# Designing a minibinder for a bacterial ASCH domain

The target is a bacterial ASCH domain-containing protein.

Target sequence: MKRIQFVSDPLVEQIIEGKKTASVAKVGEVEHDEDEYNSALVVGEYYAVYDSQFIHKCTIRIAAMELCRWNAIPERLWRGETNASAEEFKQDHLDYFHNPPEDFEFIAYYFELTEIVNSACVGYSNLT

Starting minibinder: MIRRYEIMRLLYLLWQYNKETEIGSITLYAPEDSDPSVELIASVTDRGGEVRRLDVNGRTPEEILAFIRQ

Modelled complex:
């Protein structure tokens, strides 16, 4: 199974809660595996989602990809990123895209949750 | 032969063409099934809001380009 790792655990929780349904990629990163936990992004395929501790938390299916410009953020994208506006989306992604120009091009990918891994005892039940 | 992950590269090249044409947006999606080898749709919306769709499976790059250039 292909893999995606999110370094921010709140993002994984948002996916599990059904709130996060979209994410972004740089154009050059879509077509090639980056490492063991970040597979190439392909429409229609399933991905094991890993958290910051490399624990498999859920599975998603990538349903669509959209070519985007920084000056025209789709509503589907900023809603799927749990933002309230395109401006909030842009503010949240400034560091990731290194303060991009207004005509900067990137890829949105859209996904649906297909499985939640029943390993909850790993994170919470072991804390004392 | 065009592989599935190369389709996104093709659409990106057509997107760069959009800087010189009336193409407003391009989306690639798989309608119902997790297997894009069955059906994989390129959806193109022009600046006027007209939407065109093509199943890109089994199509050559030239056919996809001709569809976009309509």
């Amino acid at each position: 199974m292909k893999r995606i790792q999110f370094v921010s655990d709140p993002l994984v929780e948002q996916i599990i809660e059904g709130k996060k349904t979209a994410s972004v990629a740089k154009v050059g990163e879509v077509e090639h595996d980056e490492d063991e936990y970040n597979s190439a992004l392909v429409v229609g395929e399933y991905y094991a989602v890993y958290d910051s501790q490399f624990i498999h938390k859920c599975t998603i299916r990538i349903a669509a990809m959209e070519l985007c410009r920084w000056n025209a953020i789709p509503e589907r994208l900023w809603r799927g990123e749990t933002n309230a506006s395109a401006e909030e989306f842009k503010q949240d992604h400034l560091d990731y895209f290194h303060n991009p120009p207004e005509d900067f091009e990137f890829i949105a990918y859209y996904f649906e949750l297909t499985e939640i891994v029943n390993s909850a005892c790993v994170g919470y039940s072991n804390l004392t | 032969m065009i592989r599935r992950y190369e389709i996104m590269r093709l659409l990106y090249l057509l997107w760069q063409y959009n800087k010189e044409t009336e193409i407003g947006s391009i989306t690639l999606y798989a309608p119902e099934d997790s297997d894009p080898s069955v059906e994989l749709i390129a959806s193109v919306t022009d600046r006027g809001g007209e939407v065109r769709r093509l199943d890109v499976n089994g199509r050559t790059p030239e056919e996809i380009l001709a569809f976009i250039r309509q």

All structures and outcomes here are computed predictions, untested by experiment.

## 1. L11W

In the binder's first helix, L11 only grazes target L67. What does tryptophan do here?

Result: Predicted affinity decreases sharply, and the starting sequence remains the working design. The model cannot place this variant reliably, so no contacts explain the loss.

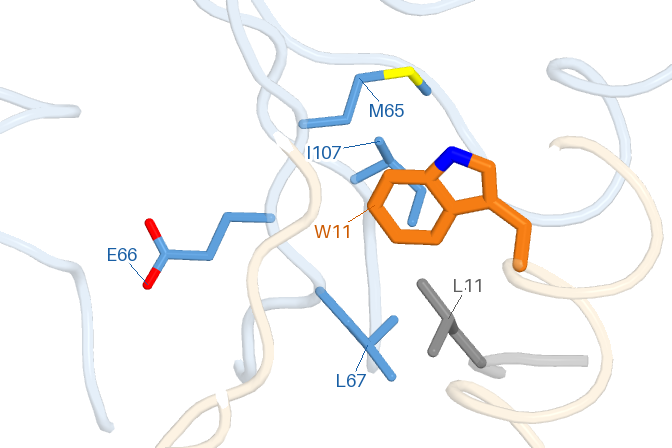
L11W near target M65, E66, L67 and I107, with the old side chain gray, the new one orange and target residues blue. These views use one predicted model apiece and draw its polar contacts as dashes; the text goes by what most predictions agree on, which may be fewer bonds.

## 2. L11W and W15Q

One turn beyond L11, binder W15 rests against target L67, R69 and E105. What if L11W is paired with glutamine at 15?

Result: The pair is predicted to weaken binding and is dropped. The pose is again uncertain, leaving the cause open.

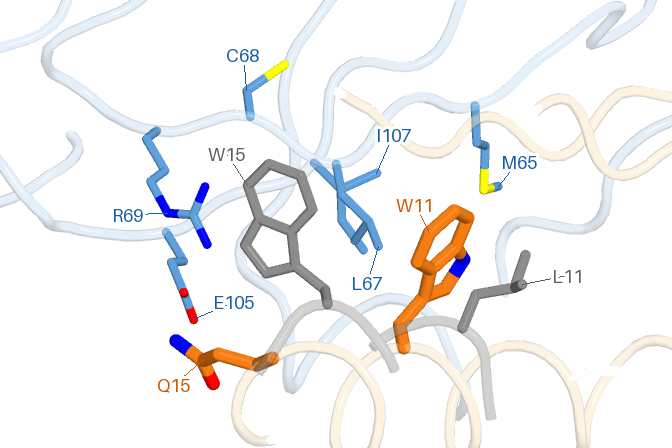
L11W and W15Q laid onto the earlier design's pose, near target M65, L67, C68, R69, E105 and I107.

## 3. N18F and E22N

Neither N18 in the binder's first helix nor E22 in the following loop has a steady target contact. How do phenylalanine at 18 and asparagine at 22 fare?

Result: This variant is more likely to bind, by the model, and becomes the working design. F18 lies against target R69 and forms a backbone hydrogen bond with it, while N22 makes no lasting contact. Aromatic rings pair well with arginine, which suggests a role for F18, though the two changes are not separated.

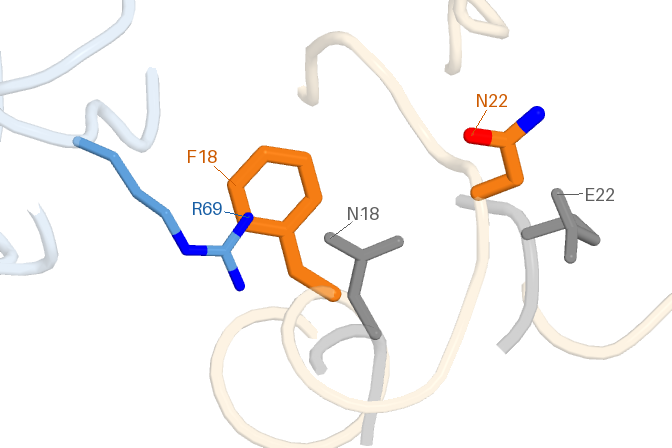
N18F and E22N with target R69.

## 4. F18W and P31V

Binder F18 sits on target R69, and loop residue P31 brushes target R61. What follows from tryptophan at 18 and valine at 31?

Result: Together they are predicted to be very harmful, and neither is kept. W18 retains the backbone hydrogen bond and spreads over target L67, C68, R69 and E105, while V31 has no steady partner. The broader contact does not explain the decline. Losing proline's rigidity might matter, but either change could be responsible.

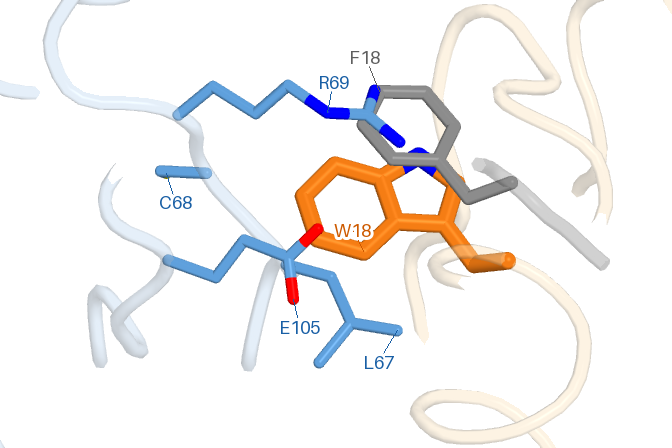
F18W with target L67, C68, R69 and E105.

## 5. F18Y

Tyrosine adds a hydroxyl to the binder ring that meets target R69. How does that affect the design?

Result: Predicted affinity decreases, so F18 stays. Y18 has no stable contact, although binder R4 gains a hydrogen bond to the backbone of target V43. The hydroxyl may be hard to accommodate where the plain ring sits.

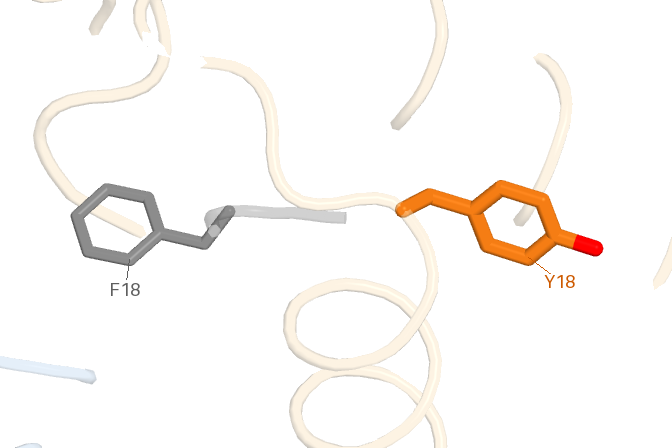
F18Y, with the old binder laid onto the new pose and no target residue close enough to draw.

## 6. L28F

In the binder's first strand, L28 nestles against target V43 and shares a backbone hydrogen bond with target M65. What happens with phenylalanine?

Result: The change is predicted to weaken binding greatly and is discarded. No reliable pose emerges. A rigid ring may be too bulky beside the paired strands.

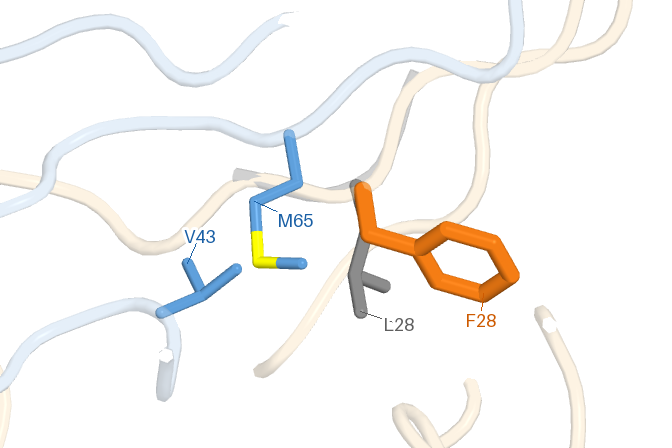
L28F with target V43 and M65.

## 7. F18D

Binder F18 touches target R69, which is positively charged. How does a negative aspartate compare?

Result: By the model, the variant is less likely to bind, and F18 is retained. D18 forms no salt bridge or other steady contact. A short, charged side chain apparently cannot replace the ring's broad nonpolar surface.

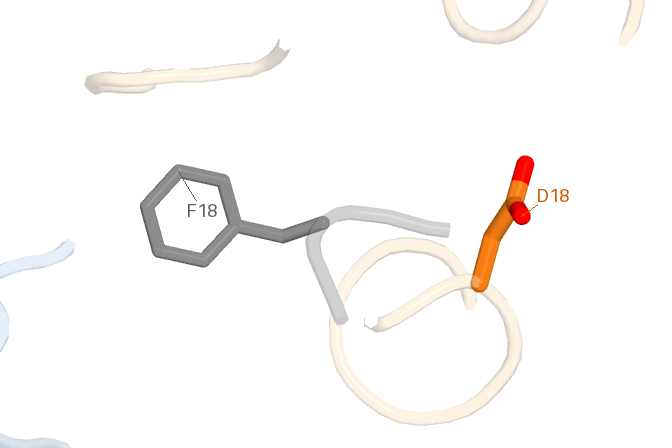
F18D, with the old binder laid onto the new pose and no target residue within drawing range.

## 8. L28G

Glycine removes the side chain with which binder L28 meets target V43. What is the effect?

Result: A large decrease in affinity is predicted, and L28 stays. With no dependable pose, the reason is a guess: glycine gives up nonpolar contact and may loosen the strand that pairs with target M65.

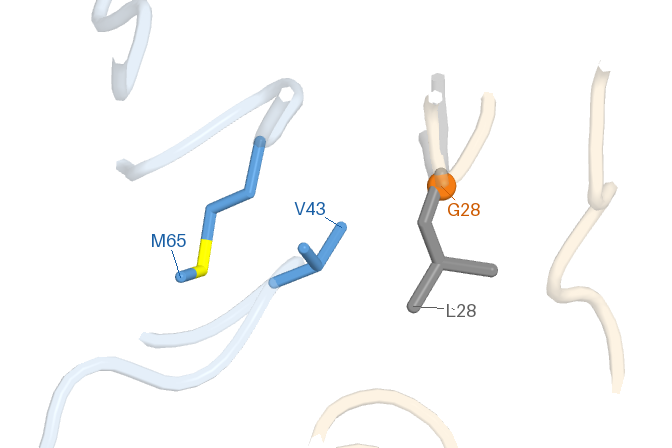
L28G with target V43 and M65.

## 9. R47G

Binder loop residue R47 lies close to target R69, another positive charge. What does glycine do in its place?

Result: The change is predicted to be harmful and is not adopted. G47 has no steady contact, while binder M8 gains contact with target A40 and binder L11 with target I107. These contacts do not account for the loss. Added flexibility in the loop may outweigh any relief from repulsion.

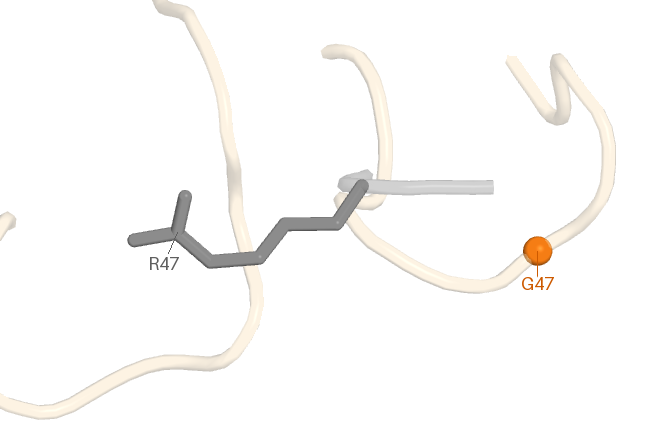
R47G, with the old binder laid onto the new pose and no target residue near enough to show.

## 10. L11W

In the working design, which carries N18F and E22N, binder L11 leans on target L67. How does tryptophan fare in this setting?

Result: It is predicted to strengthen binding and joins the working design. W11 covers target M65, E66, L67 and I107. Binder R4 also gains contact with target E45 and binder M8 with target V42, while binder I26 loses its side-chain contact with target L67.

The large ring probably buries more of this mostly nonpolar patch. The same change is predicted to be very harmful in variant 1, so its value depends on context, perhaps because F18 steadies the helix on the target.

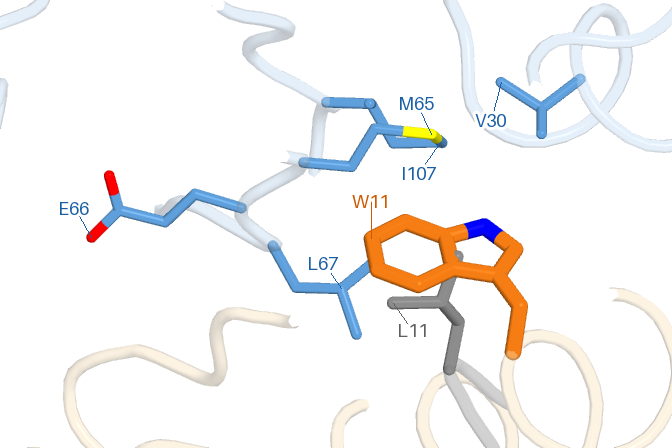
L11W with target V30, M65, E66, L67 and I107.

## 11. W15Q

Binder W15, now between W11 and F18 along the helix, touches target V27 and L67. What does glutamine do here?

Result: Predicted affinity increases, and the change is carried forward. Q15 keeps both contacts and adds a hydrogen bond to the backbone of target G28. Binder I26 returns to target L67, though binder A30 loses its backbone bond with target A63.

A slimmer side chain with a polar tip may fit better between two large rings. Variant 2 has the same W11 and Q15 but a poorer predicted outcome than the start, so the pair appears to need the changes from variant 3.

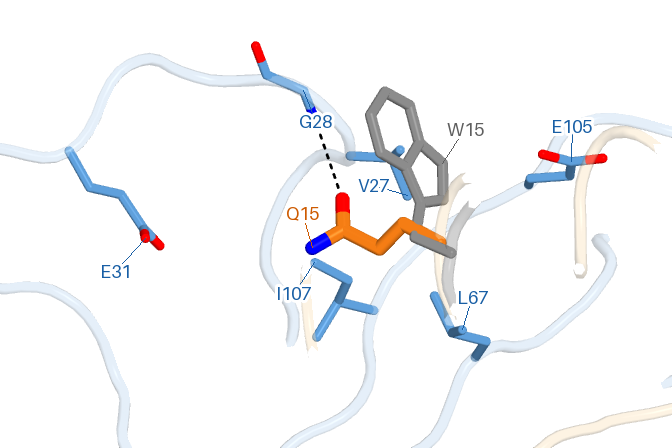
W15Q with target V27, G28, E31, L67, E105 and I107.

## 12. R47Q

Binder R47 is still near the like charge of target R69. What comes of a neutral glutamine?

Result: The change is predicted to be harmless but brings no clear gain, so R47 remains. Q47 has no steady contact. The repulsion seems to cost little, and the decline in variant 9 may reflect glycine itself, although the backgrounds differ.

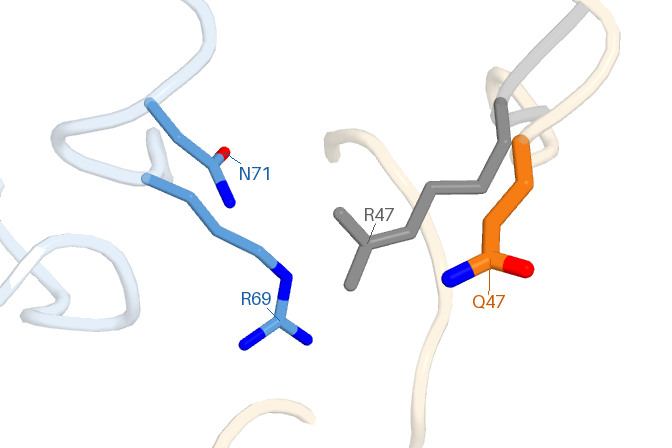
R47Q with target R69 and N71.

## 13. L28T

Binder L28 still contacts target V43 and pairs with the backbone of target M65. How does threonine, a common strand residue, perform?

Result: This variant is less likely to bind, by the model, and is set aside. T28 keeps the backbone bond but loses target V43. Binder I26, P36 and L40 lose side-chain contacts with target L67, G44 and V43, respectively. Binder A30 gains backbone bonds to target R61 and A63, while binder E32 approaches the like charge of target E112. Threonine is probably too short and polar to hold the cluster around target V43 together.

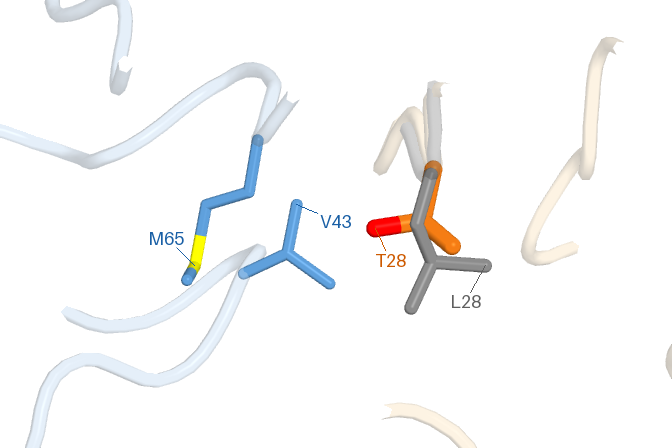
L28T with target V43 and M65.

## 14. W11I

Binder W11 spans target M65, E66, L67 and I107. What happens with isoleucine, which is smaller but also nonpolar?

Result: Predicted affinity decreases steeply, so W11 is kept. I11 reaches only target M65. Binder R4 loses its salt bridge with target E45, and binder I7 leaves target V42. New contacts from binder M8 to target E31 and binder A30 to target A63 evidently do not compensate. In this background, the patch seems to need tryptophan's breadth.

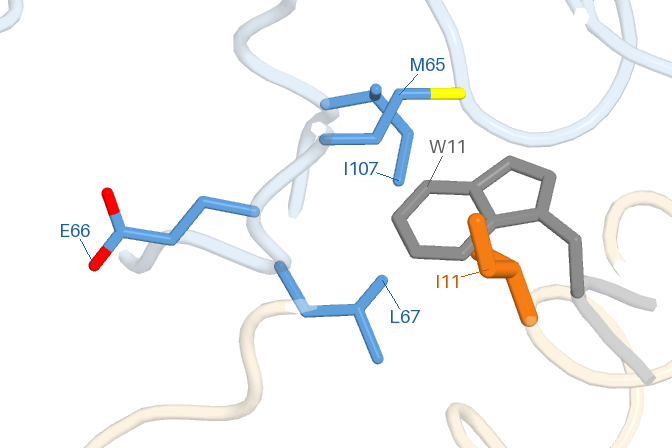
W11I with target M65, E66, L67 and I107.

## 15. R53K

R53, in the binder's third strand, has no lasting contact with the target. What does lysine do there?

Result: Predicted affinity is essentially unchanged, and the working design keeps R53. K53 also lacks a target partner, as expected for a conservative swap outside the interface. Elsewhere, binder D33 gains a backbone hydrogen bond with target R61, and binder S25 loses its hydrogen bond to target E66.

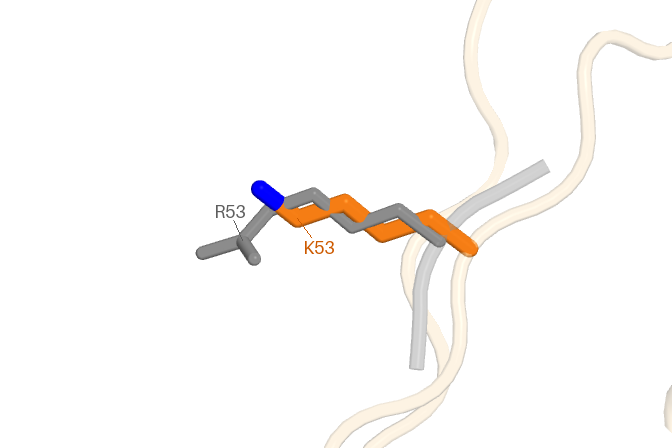
R53K, with no target residue close enough to draw.

## 16. F18W and K19Q

Binder F18 now covers target L67, C68, R69 and E105, with a backbone hydrogen bond to R69. Its neighbor K19 just skims target E105. How do tryptophan at 18 and glutamine at 19 fare?

Result: The pair is predicted to weaken binding and is left out. W18 touches the same residues but loses the backbone bond, while Q19 rests on target E105 and hydrogen-bonds to it. A backbone bond with target R69 passes from binder T21 to G24, and binder S25 lets go of target E66. The larger ring may disturb the adjoining loop, but F18W is never tried alone.

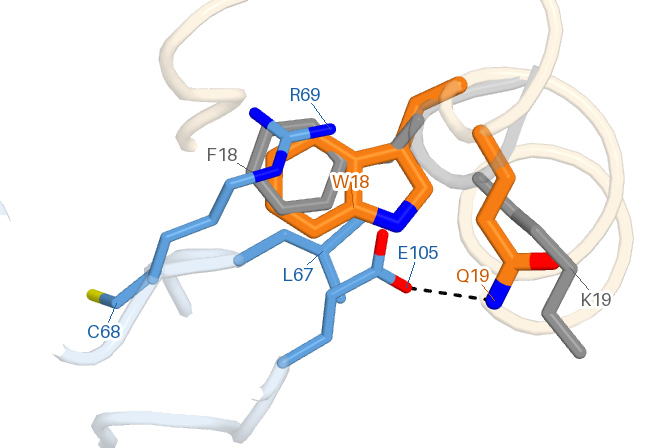
F18W and K19Q with target L67, C68, R69 and E105.

## The final design

The best design overall is variant 11, which carries L11W, W15Q, N18F and E22N. It has a confidently modelled interface and is predicted to be far more likely to bind than the start.

Final sequence: MIRRYEIMRLWYLLQQYFKETNIGSITLYAPEDSDPSVELIASVTDRGGEVRRLDVNGRTPEEILAFIRQ

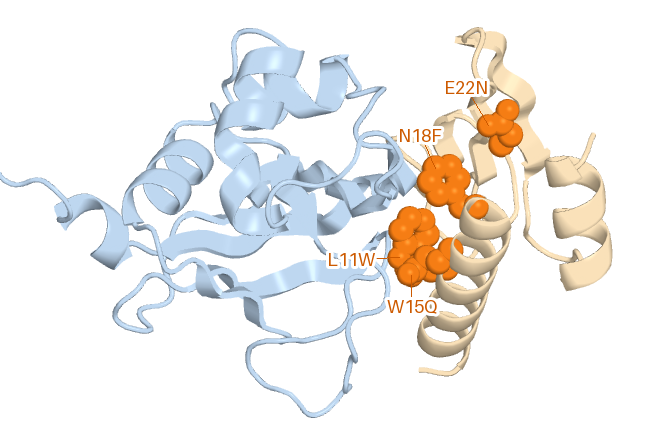
The final complex, with the target pale blue, the binder pale orange and side chains that differ from the start as orange spheres.

## What this target wants

The predictions favor a binder strand paired with the target's, through backbone bonds from binder I26 to target L67 and binder L28 to target M65. Position 28 suits a medium-sized nonpolar side chain against target V43: leucine outperforms phenylalanine, glycine and threonine.

On the binder's helix, they favor phenylalanine at 18 against target R69. With N18F and E22N in place, they favor tryptophan at 11 across target M65, E66, L67 and I107, followed by glutamine at 15 to reach the backbone of target G28. Binder R4 adds modelled salt bridges to target D33 and E45, though no variant tests it.

The predictions argue against shrinking binder W11, putting tyrosine or aspartate at 18, or placing glycine at 47. Both variants with tryptophan at 18 also fare worse, each alongside another change. Glutamine at 47 and lysine at 53 are tolerated but offer no predicted advantage.